Mutating a nanobody against a DUF4426 domain protein

The starting design is a 112-residue nanobody, and its model gives it no reliable position on the target, a DUF4426 domain-containing protein from Gammaproteobacteria. All structures here are computed, and each mutation's effect is judged from how a prediction rates the interface, with nothing measured.

Target: MNPAPVTRKLAGVMLALVLCQFGQAEQSVEVGGYTVHYSVVPSTFLQPSVAARHNIVRANNRAVITIAARHERSMKPPSQISGSFTNLLSQKIALEFKQIVEGDARYFIAAFLYTSEEPLTFRIQLHLADGPKSVTFKQAVYAL

Starting nanobody: EVQLVESGGGLVQAGGSLRLSCVASGITFDLFDMAWYRQPPGNERDWVATIFLIITNYADSVKGRFTVSRDNAKNTLYLQMNSLEPEDTATYYCWDKSRKIWGQGTLVTVSS

Backbone model:
Amino acid sequence: MNPAPVTRKLAGVMLALVLCQFGQAEQSVEVGGYTVHYSVVPSTFLQPSVAARHNIVRANNRAVITIAARHERSMKPPSQISGSFTNLLSQKIALEFKQIVEGDARYFIAAFLYTSEEPLTFRIQLHLADGPKSVTFKQAVYAL
Amino acid sequence: EVQLVESGGGLVQAGGSLRLSCVASGITFDLFDMAWYRQPPGNERDWVATIFLIITNYADSVKGRFTVSRDNAKNTLYLQMNSLEPEDTATYYCWDKSRKIWGQGTLVTVSS
Repeated sequence: MNPAPVTRKLAGVMLALVLCQFGQAEQSVEVGGYTVHYSVVPSTFLQPSVAARHNIVRANNRAVITIAARHERSMKPPSQISGSFTNLLSQKIALEFKQIVEGDARYFIAAFLYTSEEPLTFRIQLHLADGPKSVTFKQAVYAL
Repeated sequence: EVQLVESGGGLVQAGGSLRLSCVASGITFDLFDMAWYRQPPGNERDWVATIFLIITNYADSVKGRFTVSRDNAKNTLYLQMNSLEPEDTATYYCWDKSRKIWGQGTLVTVSS
């Protein structure tokens, strides 16, 4: 196997990516043998044609949360997902996820209104093959 | 095991176009968190574009000229490069962020 020079630079680039993390909102958490990948970004990060296809309004006061779960030994996505977020005023807002299927890929997206870069606490319930699991994470909506 | 293989590089005149492909082999998967990087001769590897599901982002130097896209049915990530400039000369690599796997690279040379 050819060790790509970027692998060594990626160790340094991973350090540089940490230094540039304000432009990156993609993260993951492990639960029930799944790696749950999530991203919380302004709706303006969607290409206009993609937003239109999924009936998502691109606006400065709207964001999207996108979730995909992958199991190391199984390609089965969660059968159902639900969730909410809480803002700094302790207001709880439900997320209405829709599932998107592209070939074998399955992921979930929900649009929501936001007013600032305040951190939001997301609570997501996933219905995985071995039963329901929940994840909690704090995330601010990141702009470019 | 999963491997990423880039193709589509070559020699092109300034102002021209190329479409790079990155084919994943070894398993079926969704390519949902992928990126393109490039390494100009004698320089460090620079970020070009990211795709996370339906969300894309681009380096300022390529915005408006390059488009990243994905076809999960073909296990393929694409980079459409238009209005190429000599400064785009580099070896281009695809990167699977979730699996931490690099491709082997494909050389793009843009002549003036």

Numbering runs sequentially along each chain, not by an antibody scheme. Residues are the nanobody's unless marked as the target's. Each step is compared with the template, meaning the best design so far.

Step 1 puts tryptophan in place of Leu53 in CDR2, which has no dependable contacts yet. Predicted binding is weaker. The variant also fails to settle, so contacts cannot explain the drop.

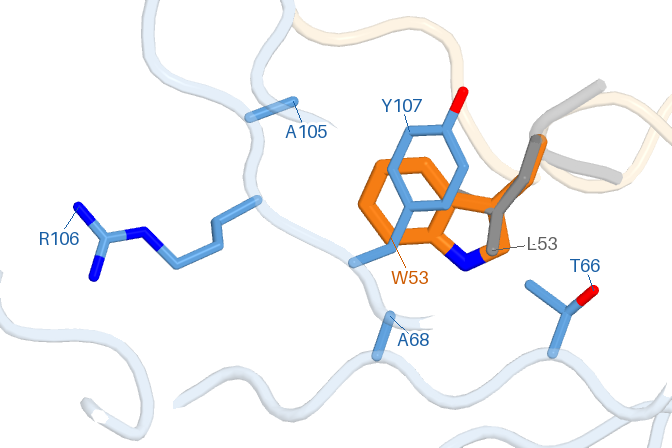
Tryptophan in place of Leu53 near target Thr66, Ala68 and Tyr107, with the old side chain gray, the new one orange and target residues blue. Each close-up shows one of several predicted models, with close polar atoms joined by dashes; a bond that most other predictions lack is treated as absent in the text.

Step 2 tries tyrosine in place of neighboring Phe52, likewise without known contacts. The modelled interaction gets stronger, and this becomes the template. The nanobody now has a defined pose, with Tyr52 lying against target Glu26, His37, Tyr38 and Ser39 and hydrogen bonding to His37 and the backbone of Gln27 and Tyr38. The added hydroxyl probably anchors the ring in a way phenylalanine cannot.

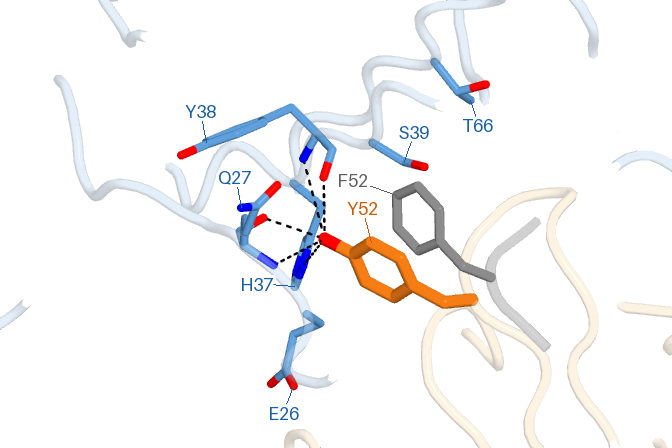
Tyrosine in place of Phe52, with target Glu26, Gln27, His37 and Tyr38.

Step 3 puts asparagine in place of Leu53, which now rests on the target's strands at His37, Tyr38, Ser39 and Thr66. This is predicted to weaken binding. The pose becomes uncertain again, perhaps because a small polar amide covers that surface poorly.

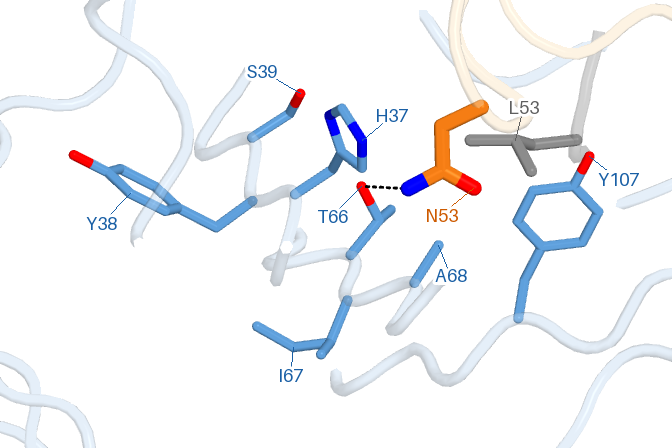
Asparagine in place of Leu53, with target His37, Tyr38, Ser39 and Thr66.

Step 4 tests glutamine in place of Phe32, a CDR1 residue touching target Ala68, Arg70, Ala105 and Tyr107. The variant is expected to be a weaker binder. It has no convincing pose, suggesting that these alanines and the tyrosine suit a nonpolar ring better than a flexible amide.

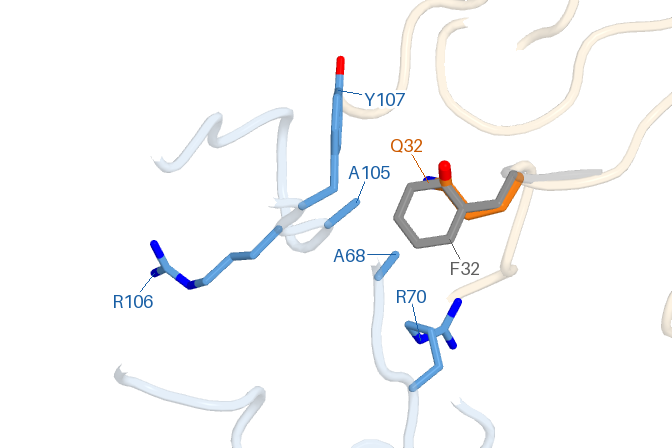
Glutamine in place of Phe32, overlaid on the template's pose with target Ala68, Arg70 and Tyr107.

Step 5 combines arginine in place of Asp33, asparagine in place of Leu53 and phenylalanine in place of Ile54. Asp33 sits against the like-charged target Glu26, Leu53 lies on the strands, and Ile54 touches target Leu46, Tyr107 and Ile109. Predicted binding is much weaker, and the pose is lost. Asn53 is already unfavorable alone, but the other two mutations cannot be judged separately.

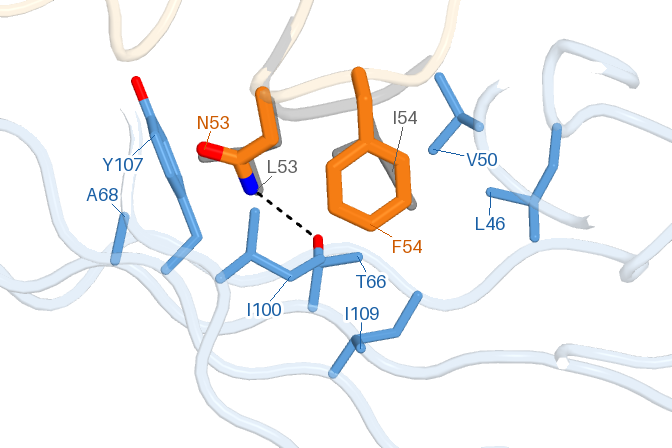
Phenylalanine in place of Ile54 and asparagine in place of Leu53, with target Leu46, Thr66, Tyr107 and Ile109.

Step 6 puts serine in place of Thr28, which has no consistent target contact. Predicted binding is about the same, and the template stays. Ser28 also makes no lasting contact, so the missing methyl seems to matter little, although Arg99 now reaches target Arg70.

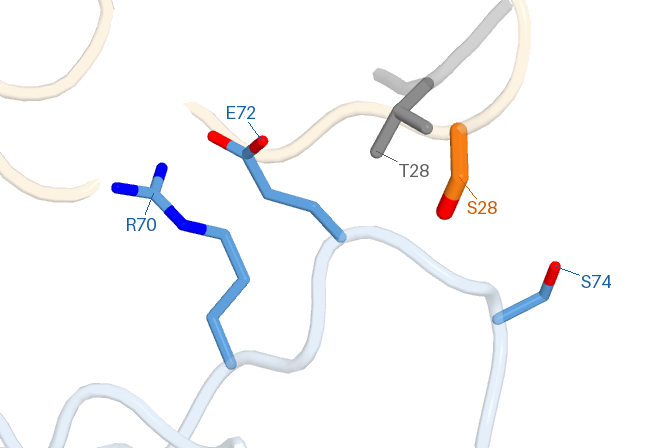
Serine in place of Thr28, with target Arg70, Glu72 and Ser74.

Step 7 tries leucine in place of Ile54, the residue against target Leu46, Tyr107 and Ile109. This is predicted to strengthen binding, and it joins Tyr52 in the template. Leu54 touches target Thr66 instead. Moving the branch away from the backbone may ease the fit, though the contacts alone do not explain the gain.

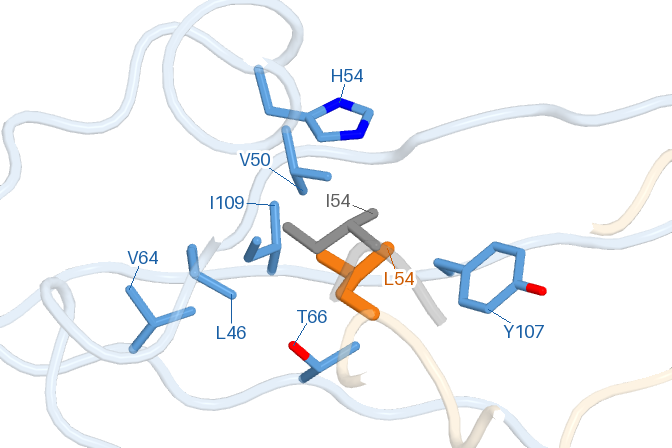
Leucine in place of Ile54, with target Leu46, Thr66, Tyr107 and Ile109.

Step 8 puts arginine in place of Asn57, which makes no stable contact with the target. The modelled interaction is about as strong as before, so the mutation is not kept. The pose shifts and Arg57 reaches the target's terminal Leu144, a contact that apparently adds little.

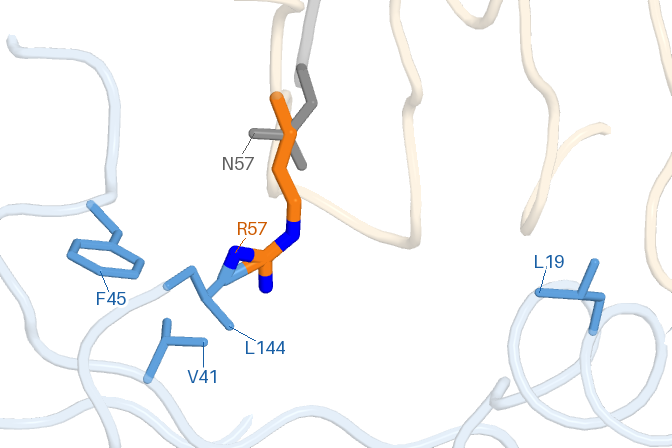
Arginine in place of Asn57, with target Phe45 and Leu144.

Step 9 brings glycine in place of Asp30, histidine in place of Thr50 and leucine in place of Ile55. Asp30 forms a salt bridge with target Arg70, Thr50 has no regular partner, and Ile55 touches target Val41. Predicted binding is much stronger, and all three enter the template.

The nanobody shifts. His50 hydrogen bonds to target Glu26, Leu55 keeps the Val41 contact, and Gly30 only grazes the target. Phe29 gains target Ser74 and Lys76, and Thr28 makes a backbone hydrogen bond to target Asp104, while Phe32 leaves target Ala105 and Tyr52 leaves target Ser39. Glycine may let CDR1 resettle while histidine secures CDR2, but no single mutation can take the credit.

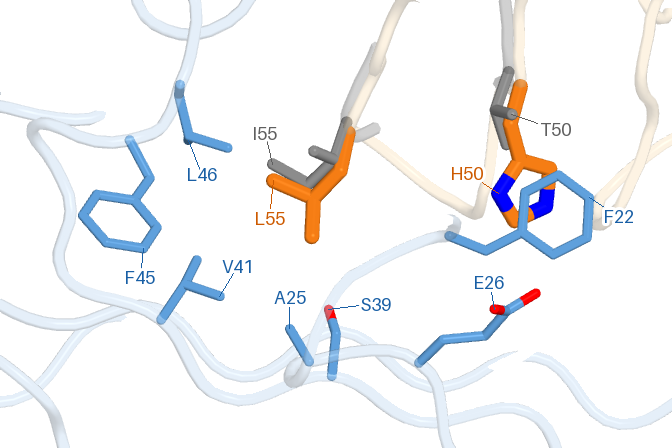
Leucine in place of Ile55 and histidine in place of Thr50, with target Glu26, Val41 and Phe45.

Step 10 tests phenylalanine in place of Leu53, still on target His37, Tyr38, Ser39 and Thr66. The modelled interaction gets much weaker. Phe53 keeps His37 and Thr66 but trades the other two for target Ala68 and Tyr107. The pose moves, Thr28 loses its hydrogen bond, and Phe29 slides from target Ser74 and Met75 toward Arg70 and Ala105. The ring is probably too bulky to sit where leucine does.

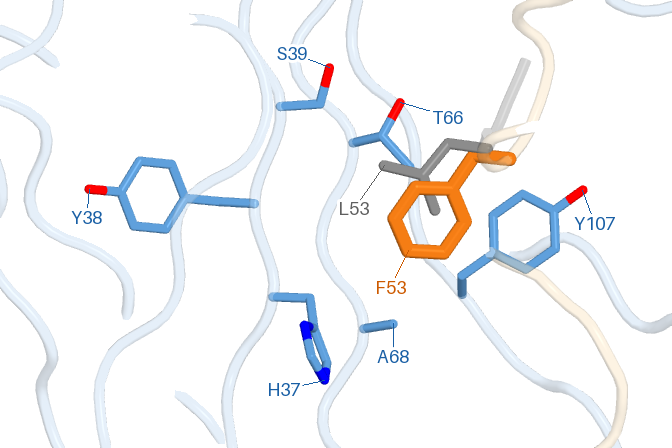
Phenylalanine in place of Leu53, with target His37, Thr66, Ala68 and Tyr107.

Step 11 puts glutamine in place of Phe29, which lies along the target loop from Ser74 to Pro77 and makes a backbone hydrogen bond to target Asp104. This is predicted to be harmless but no improvement, so Phe29 stays. Gln29 keeps that bond, touches target Arg70 and Pro77, and hydrogen bonds to the target backbone at His71 and Met75. Amid other small rearrangements, polar contacts seem to make up for the lost ring.

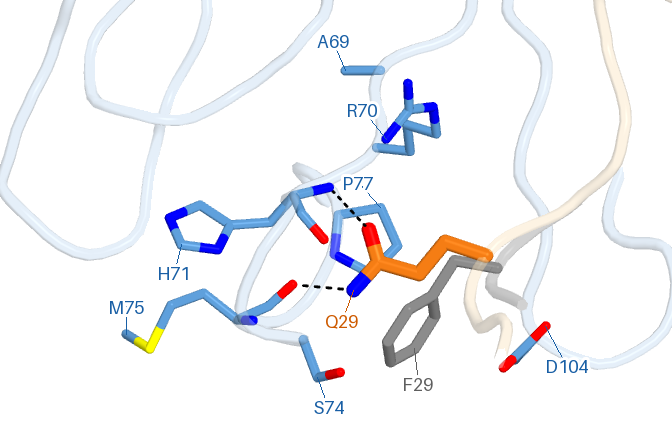
Glutamine in place of Phe29, with target His71, Met75, Pro77 and Asp104.

Step 12 tries alanine in place of Lys97, a CDR3 residue that just brushes target Glu26. Predicted binding is essentially unchanged, as is the template. Ala97 makes no persistent contact, so the lysine probably contributes little despite the opposite charge nearby.

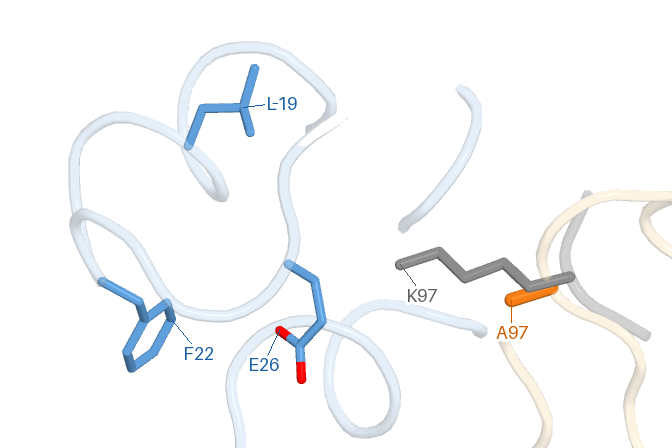
Alanine in place of Lys97, with target Phe22 and Glu26.

Step 13 puts threonine in place of Leu55, which leans on target Val41. The variant is expected to be a much weaker binder. Thr55 touches target Phe45 instead, Leu54 loses target Leu46, and Thr28 loses its hydrogen bond. Phe32 and Tyr52 gain contacts, but a shorter, partly polar side chain likely cannot cover Val41 as leucine or isoleucine does.

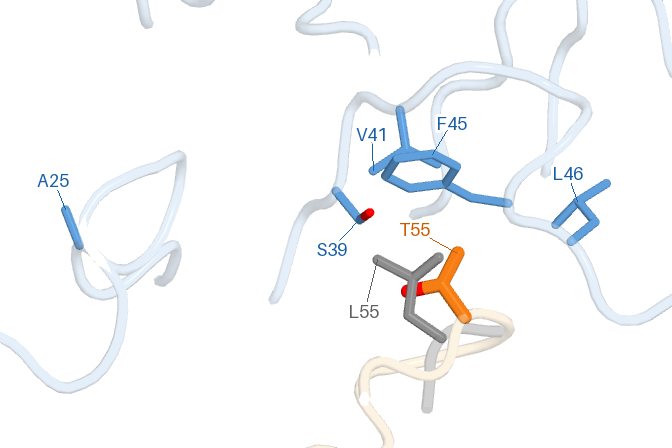
Threonine in place of Leu55, with target Val41, Phe45 and Leu46.

Step 14 uses valine in place of Leu53, on its patch of target His37, Tyr38, Ser39 and Thr66. This is predicted to be very harmful. Val53 touches only target Tyr107, and both Thr28 and Phe29 lose their bonds to target Asp104. Valine seems too short, and since larger and polar replacements also fare worse, leucine's shape appears to matter as well as its hydrophobicity.

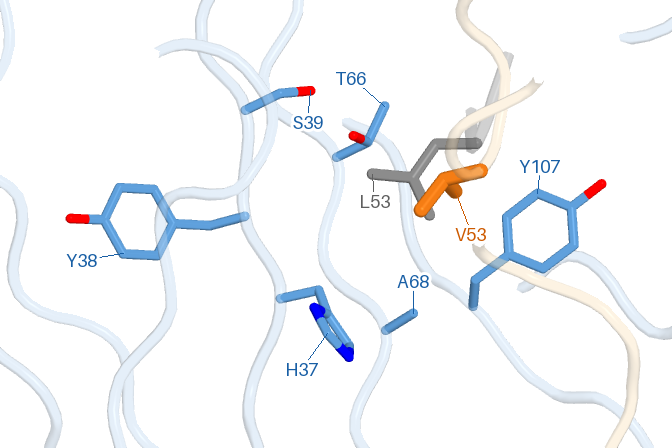
Valine in place of Leu53, with target His37, Ser39, Thr66 and Tyr107.

Step 15 puts asparagine in place of Leu54, which in this template sits against target Leu46 and the helical Val50 and His54. Predicted binding falls sharply. No trustworthy pose remains, plausibly because an amide is poorly suited to this mostly nonpolar spot.

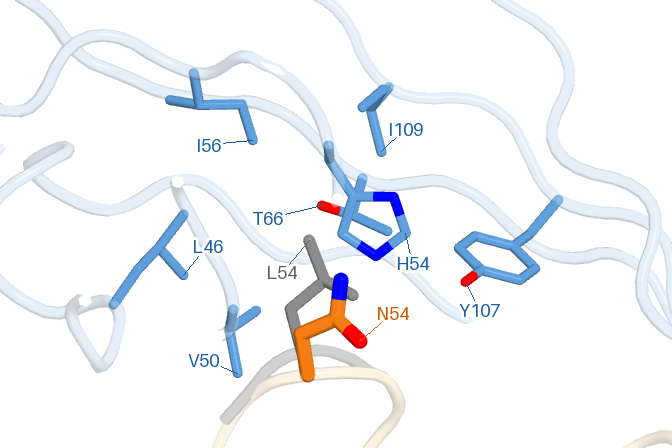
Asparagine in place of Leu54, overlaid on the template's pose with target Leu46, Val50 and His54.

The best design overall is the template from step 9, carrying Gly30, His50, Tyr52, Leu54 and Leu55. It has a confidently modelled interface and is expected to be a much stronger binder than the starting nanobody.

Final nanobody: EVQLVESGGGLVQAGGSLRLSCVASGITFGLFDMAWYRQPPGNERDWVAHIYLLLTNYADSVKGRFTVSRDNAKNTLYLQMNSLEPEDTATYYCWDKSRKIWGQGTLVTVSS

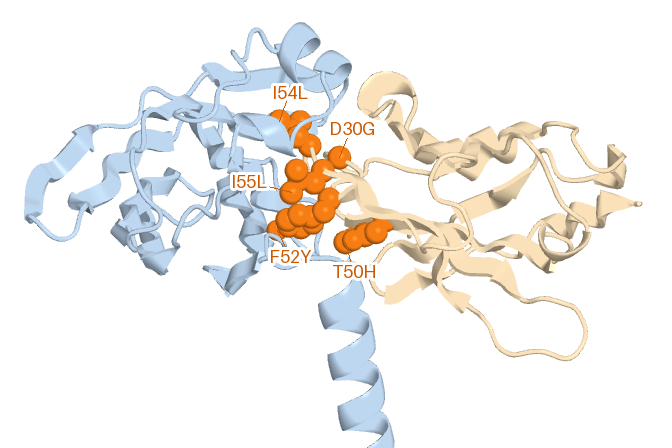
The final complex, with the target pale blue, the nanobody pale orange and side chains that differ from the start as orange spheres.

The predictions favor an interface built around CDR2. Position 52 wants tyrosine, hydrogen bonding to the target backbone, followed by three leucines: 53 on the strands around target His37 and Thr66, 54 against target Leu46 and Val50, and 55 on target Val41. In CDR1, they favor phenylalanine at 32 against target Ala68 and Tyr107, and a loop whose backbone reaches target Asp104. His50, paired with target Glu26, and Gly30 are supported only as a package with Leu55.

Position 29 accepts phenylalanine or glutamine, and the mutations tried at 28, 57 and 97 make little predicted difference. The things to avoid are polar replacements at 32, 53, 54 and 55, and side chains either bulkier or shorter than leucine at 53.